Engineer: The target is the DUF3126 domain-containing protein, with this sequence: MKPAEIQAVQAHLRRLLGTQKLTIRAAQTRNGPVELLVDGETIGTVDRDDEDGEVAYHITISVLSEDLPLN

The starting minibinder is: SNFEEKMIDPFWDLYEEAQALHGANSPEAEAVRELLTISYESPEGRRAAVEFAGSPEFLRFAEDVRNGNPAPQAVVERLRQ

In silico complex, binder last:
């Protein structure tokens, strides 16, 4: 993802979700994931999709069972 | 664009090489990591990085990284200004 795309998607999600604590971080390795962070903690990924002639950004958030107060 | 991504692709090659030669946490690898950070953090940083990638200064930077010379960190700090 280009810098301008990262800035735009980050600003959009911050507005949509009502928080300034959300950050999008560029890949830290070659072909690594673009990461979605809240309060400096990685909670998901951002994937750019342009296969249908239109560009979309897919946000995947994973909630690990170990982080939940389950019996 | 494809052109900008192709121009900075050698930064990834050099980063992987610096890690292999000097270690993942070496000053050499960290200097190249910082160059990559500049190239992704803003449109202004991307433009500066692309210009650097096409310059004779990048060839010297890469050689200094490979040889473990101290100059690379100062070069990266200058690019941020």
């Amino acid at each position: 993802m280009k810098p301008a795309e990262i800035q735009a998607v980050q600003a959009h999600l911050r507005r949509l979700l009502g928080t300034q604590k959300l950050t999008i971080r560029a890949a830290q390795t070659r072909n690594g994931p673009v990461e979605l962070l809240v309060d400096g903690e990685t909670i998901g990924t951002v994937d750019r999709d342009d296969e249908d002639g239109e560009v979309a950004y897919h946000i995947t958030i994973s909630v690990l069972s170990e982080d939940l107060p389950l019996n | 664009s494809n052109f900008e991504e192709k121009m900075i692709d050698p930064f990834w090659d050099l980063y992987e090489e610096a890690q292999a030669l000097h270690g993942a946490n070496s000053p050499e690898a960290e200097a190249v990591r910082e160059l990559l950070t500049i190239s992704y953090e803003s449109p202004e940083g991307r433009r500066a990085a692309v210009e650097f990638a096409g310059s004779p200064e990048f060839l010297r930077f890469a050689e200094d990284v490979r040889n473990g010379n101290p100059a690379p960190q100062a070069v990266v700090e200058r690019l941020r200004q």

Analyst: Every structure and outcome here is computed, with effects judged by comparing predicted interfaces, and none is measured.

Engineer: The first step changes the binder's Asp9 to Gln, Tyr40 to Met and Ser42 to Ile. What happens?

Analyst: The starting design has no reliable placement on the target, so the old residues have no known partners. The predicted effect is negative. The variant is also unplaced, leaving no contacts to explain the loss.

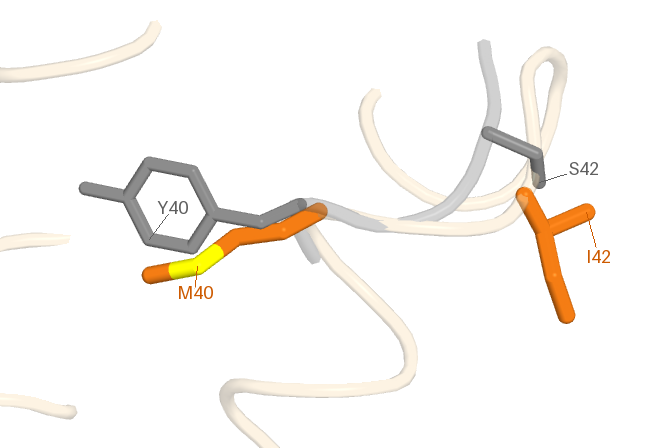
Tyr40 to Met and Ser42 to Ile, with old side chains gray, new ones orange and target residues, in views that include them, blue. The close-ups each come from a single predicted structure, whose polar contacts are dashed; a bond that most other predictions lack is treated as absent in the text.

Engineer: From the start again, what about Glu5 to Asp, Pro10 to Arg and Tyr15 to Phe?

Analyst: These also lack known partners. Predicted binding is improved, and this becomes the working design. Phe15 grazes the target's Gln28, while Asp5 and Arg10 make no lasting contact. Removing a proline may steady the first helix, but no substitution can be credited alone.

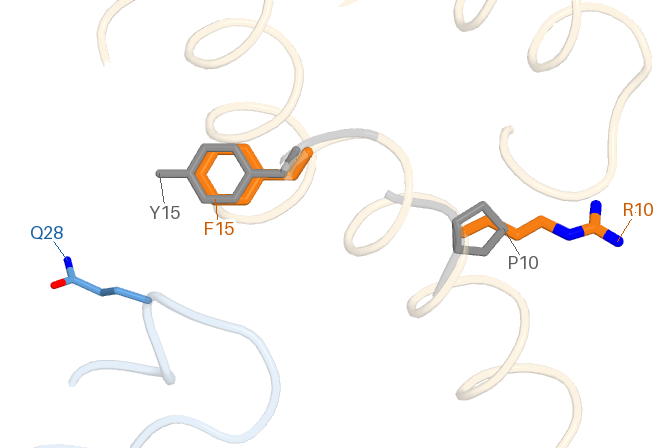
Tyr15 to Phe and Pro10 to Arg, with target Gln28.

Engineer: Next is Asp9 to Phe. What does the aspartate do?

Analyst: It forms a salt bridge with Arg30 in a target loop. The substitution brings a large predicted loss, and the binder's placement becomes uncertain. A neutral ring cannot supply the charge that probably anchors it.

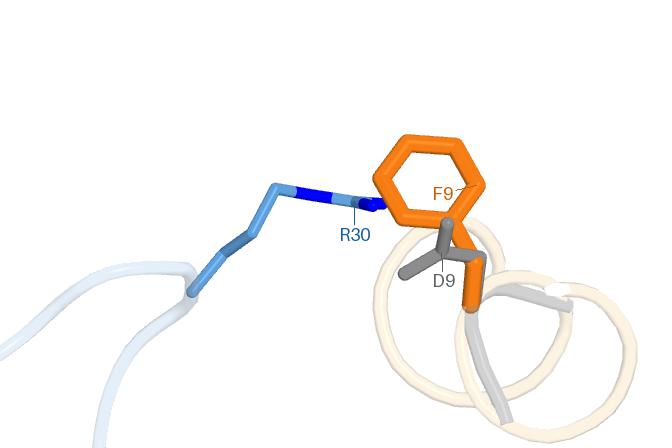
Asp9 to Phe, overlaid on the earlier pose with target Arg30.

Engineer: And Asp13 to Gly, Glu16 to Asp and Glu41 to Arg together?

Analyst: Asp13 and Glu16 also pair with Arg30, and Glu41, in the second helix, has a backbone hydrogen bond with the target's Gln7. This is a far poorer predicted binder, with no dependable pose. Removing one acid, shortening another and reversing a charge could each contribute.

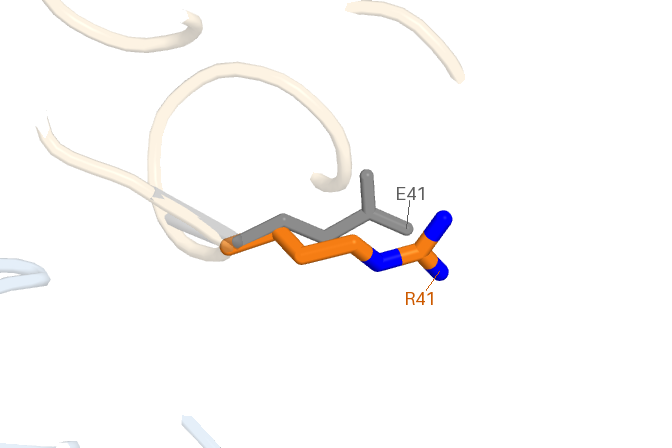
Glu41 to Arg, overlaid on the earlier pose.

Engineer: How does Ser42 to Val fare?

Analyst: Ser42 lies in a binder loop, brushing the target's Pro3 and Gln7. Predicted binding is sharply reduced, and the pose is unresolved. Such light contacts hardly explain that, though a branched side chain may suit the loop poorly.

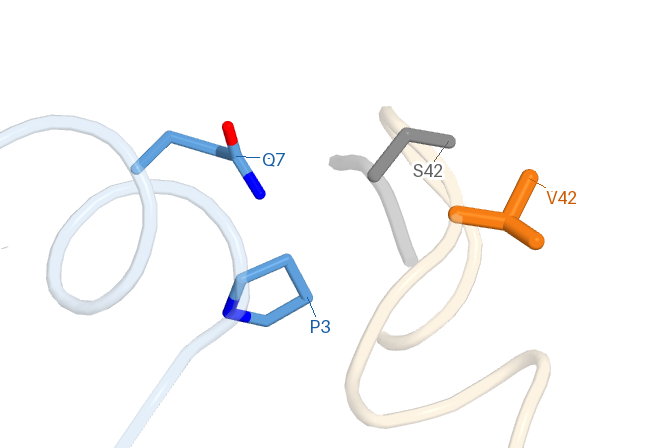
Ser42 to Val, with target Pro3 and Gln7.

Engineer: What about Asp9 to Ser, at that salt bridge with Arg30?

Analyst: The predicted effect is negative, and the binder no longer settles in place. Since a small polar residue and a bulky one both lose here, the charge is probably what matters.

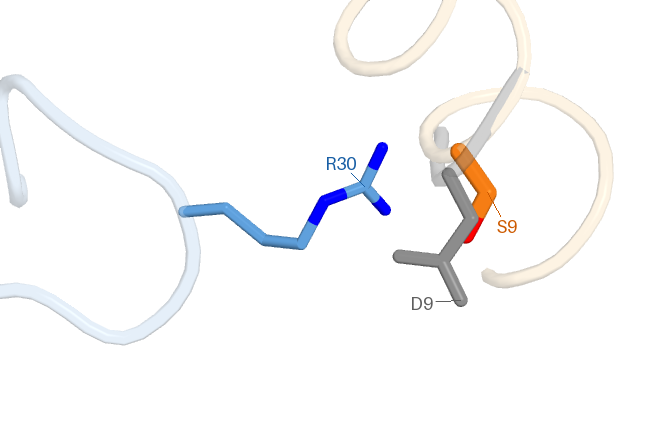
Asp9 to Ser, with target Arg30.

Engineer: Now take Asp9 to Leu, Glu16 to Arg and Glu41 to Val.

Analyst: The first two positions pair with Arg30, and the third bonds with Gln7. The predicted loss is large, with no trustworthy pose. Arg16 might repel Arg30, although losing Asp9 could account for much of it.

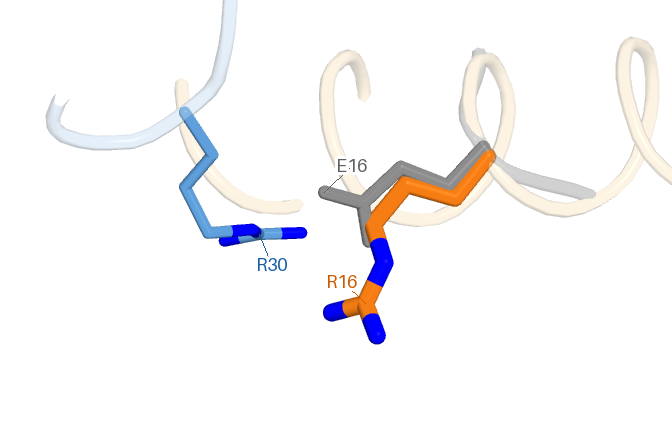
Glu16 to Arg, overlaid on the earlier pose with target Arg30.

Engineer: What does Tyr40 to Phe do?

Analyst: Tyr40, in the second helix, rests against the target's Ala26. Predicted binding is essentially unchanged. Phenylalanine keeps that contact, suggesting the hydroxyl adds little. The working design retains tyrosine.

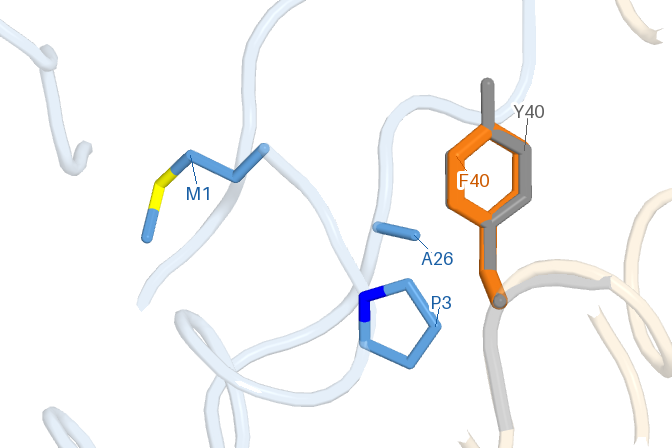
Tyr40 to Phe, with target Met1, Pro3 and Ala26.

Engineer: And next door, Ser39 to Asn?

Analyst: Ser39 only skims the target's Pro3. The predicted effect is neutral. Asparagine skims it too, so either small polar residue seems acceptable, and serine stays.

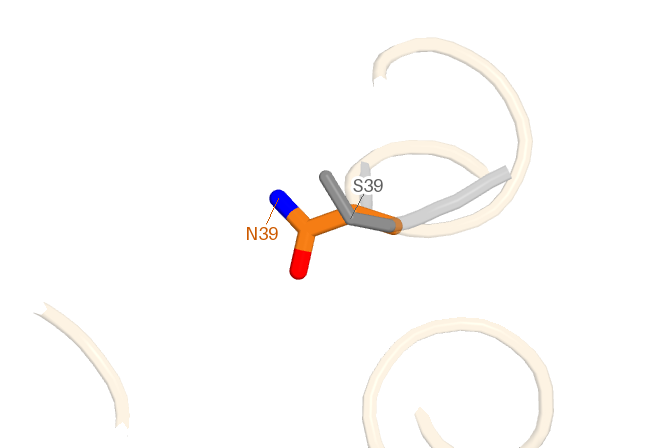
Ser39 to Asn on the binder.

Engineer: Suppose we combine Glu16 to Tyr, Pro43 to Val and Arg46 to Phe.

Analyst: Glu16 pairs with Arg30, while Pro43 and Arg46, in the third helix, lean on the target's Ala4 and Pro3 respectively. Predicted binding is reduced, and the placement turns unreliable. The missing acid is a plausible cause, but the other substitutions cannot be cleared.

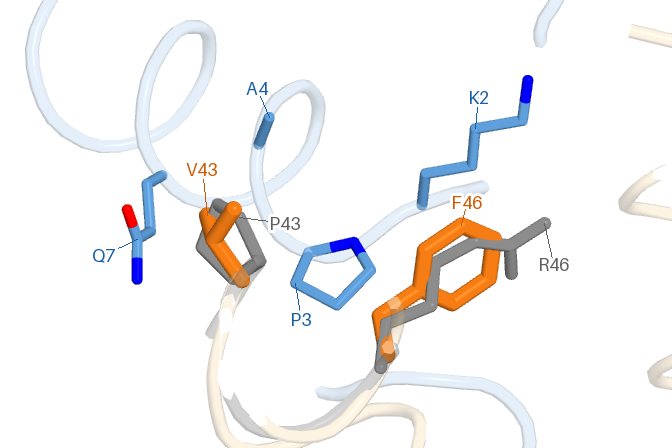
Arg46 to Phe and Pro43 to Val, with target Lys2, Pro3, Ala4 and Gln7.

Engineer: How about Asp5 to Glu, Ala24 to Pro and Ala49 to Leu?

Analyst: None of those binder residues holds a consistent contact with the target. The variant is a poorer predicted binder and lacks a settled pose. Contacts don't explain this, though the binder's own fold might be disturbed.

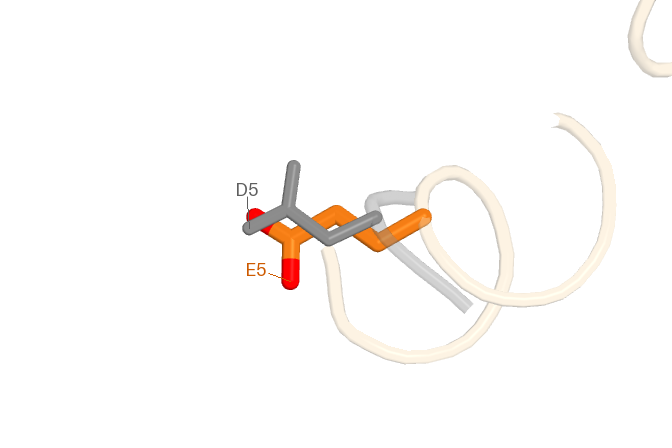
Asp5 to Glu on the binder.

Engineer: What happens with Asp13 to Phe alone?

Analyst: Asp13 is one of the acids around Arg30. The predicted effect is strongly negative, and the pose is no longer credible. Either the lost charge or the ring's bulk could be responsible.

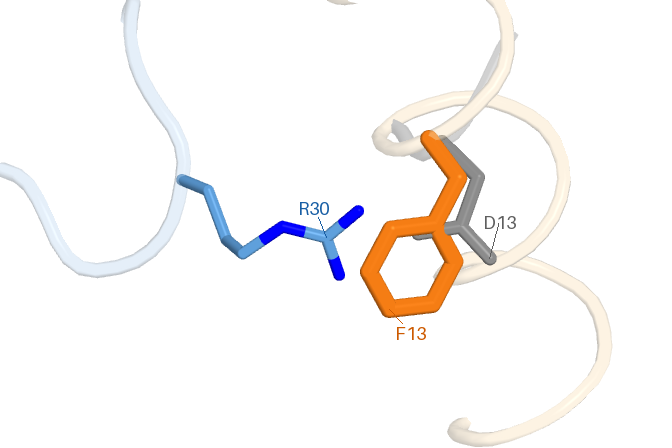
Asp13 to Phe, overlaid on the earlier pose with target Arg30.

Engineer: And Asp13 to Leu, at the same salt bridge?

Analyst: Predicted binding falls steeply, again without a clear placement. Leucine is closer to aspartate in shape, which points to the missing charge. The neighboring acids apparently cannot compensate.

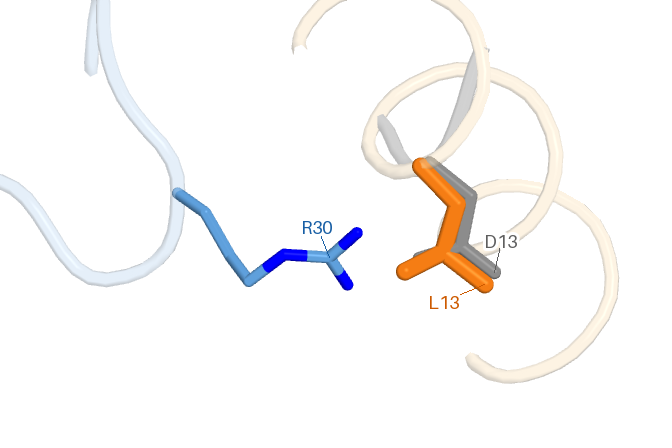
Asp13 to Leu, overlaid on the earlier pose with target Arg30.

Engineer: What about Arg46 to Leu by itself?

Analyst: Arg46 lies against the target's Pro3. The predicted gain is large, and this becomes the working design. Leu46 keeps that contact as the pose shifts. The binder's Ile8 joins it at Pro3, and Asp5 forms a salt bridge with the target's Lys2. The binder's Trp12 trades Gln28 for Ala27, and Glu41 loses its bond with Gln7. A compact nonpolar side chain probably suits the proline ring better than a long charged one.

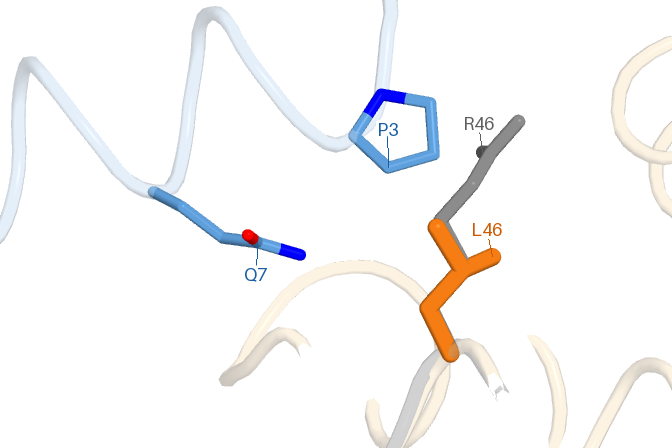
Arg46 to Leu, with the old binder overlaid on the new pose beside target Pro3 and Gln7.

Engineer: From there, how does Glu41 to His go?

Analyst: Glu41 now has a backbone hydrogen bond with the target's Gln10 and sits against its Ile24. Predicted binding is greatly reduced. Histidine gives up both contacts and only grazes Gln7, so the ring may fit poorly where the flexible acid lay.

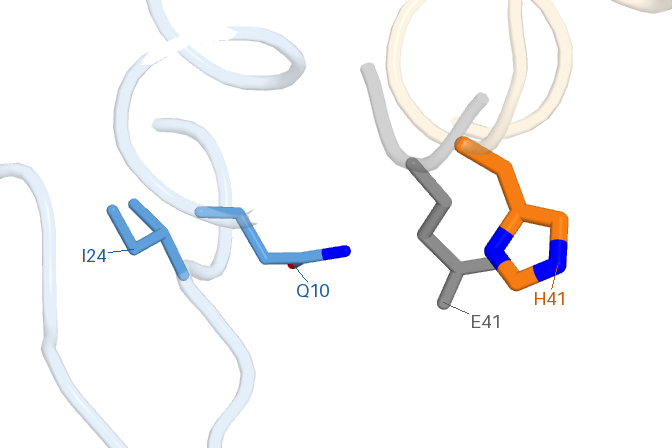
Glu41 to His, with target Gln10 and Ile24.

Engineer: Consider Asp9 to Phe, Ala24 to Leu and Leu36 to Met.

Analyst: Asp9 still pairs with Arg30, while Ala24 and Leu36 lightly touch the target's Gln28 and Ala26 respectively. This is a much poorer predicted binder. Phe9 merely brushes Arg30, and the other two lose contact. The binder's Phe15 and Gln19 let go of Gln28, although Trp12, Tyr40 and Leu46 pick up contacts. The broken salt bridge is a likely contributor, given the earlier results at position 9.

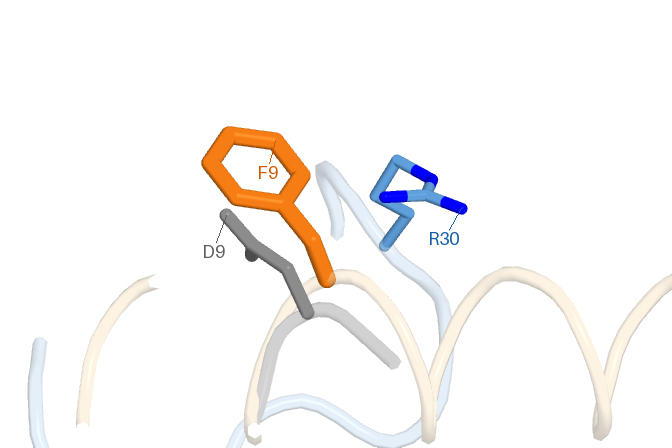
Asp9 to Phe, with the old binder overlaid on the new pose beside target Arg30.

Engineer: And Gly45 to Lys?

Analyst: Gly45, in the third helix, has no regular partner on the target. The predicted effect is positive, and the substitution is kept. Lys45 has no partner either. Elsewhere, Tyr40 gains contact with the target's Arg25, while Arg33 leaves Gln28 and Pro43 leaves Gln7. The benefit may be indirect, since lysine favors a helix more than glycine does.

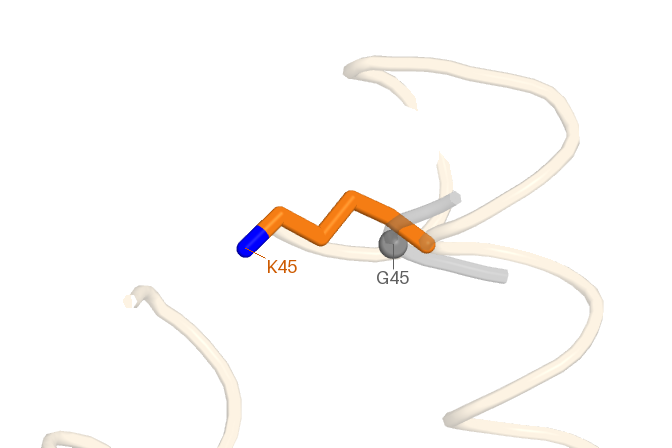
Gly45 to Lys on the binder.

Engineer: Which design comes out best overall?

Analyst: That one, carrying Glu5 to Asp, Pro10 to Arg, Tyr15 to Phe, Gly45 to Lys and Arg46 to Leu. It is a far better predicted binder than the start, with a confidently modelled interface. Its sequence is: SNFEDKMIDRFWDLFEEAQALHGANSPEAEAVRELLTISYESPEKLRAAVEFAGSPEFLRFAEDVRNGNPAPQAVVERLRQ

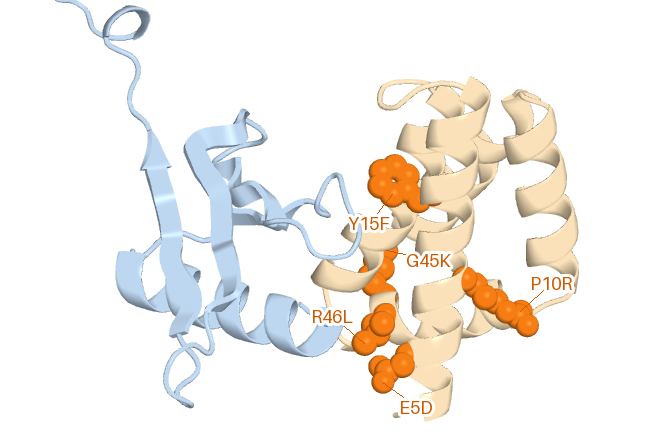
The final complex, with the target pale blue, the binder pale orange and side chains that differ from the start as orange spheres.

Engineer: So what does this target want from a binder?

Analyst: The predictions favor acids at binder positions 9, 13 and 16 around the target's Arg30, with the firmest evidence for Asp9 and Asp13. They also favor nonpolar side chains around the target's Pro3, namely Leu46, Ile8 and an aromatic ring at 40, with Asp5 pairing with Lys2 nearby.

In the final model, the binder's Trp12, Phe15 and Gln19 hold the target loop from Ala27 to Arg30. Its Arg33 and Thr37 bond to the backbone of Ala26, and Arg33 also pairs with the target's Glu35, despite lying near the like-charged Arg25. None of these was tested alone.

Away from the contacts, the predictions prefer lysine to glycine at binder position 45. They argue against removing the acids facing Arg30, putting histidine at 41 or valine at 42, or restoring arginine at 46.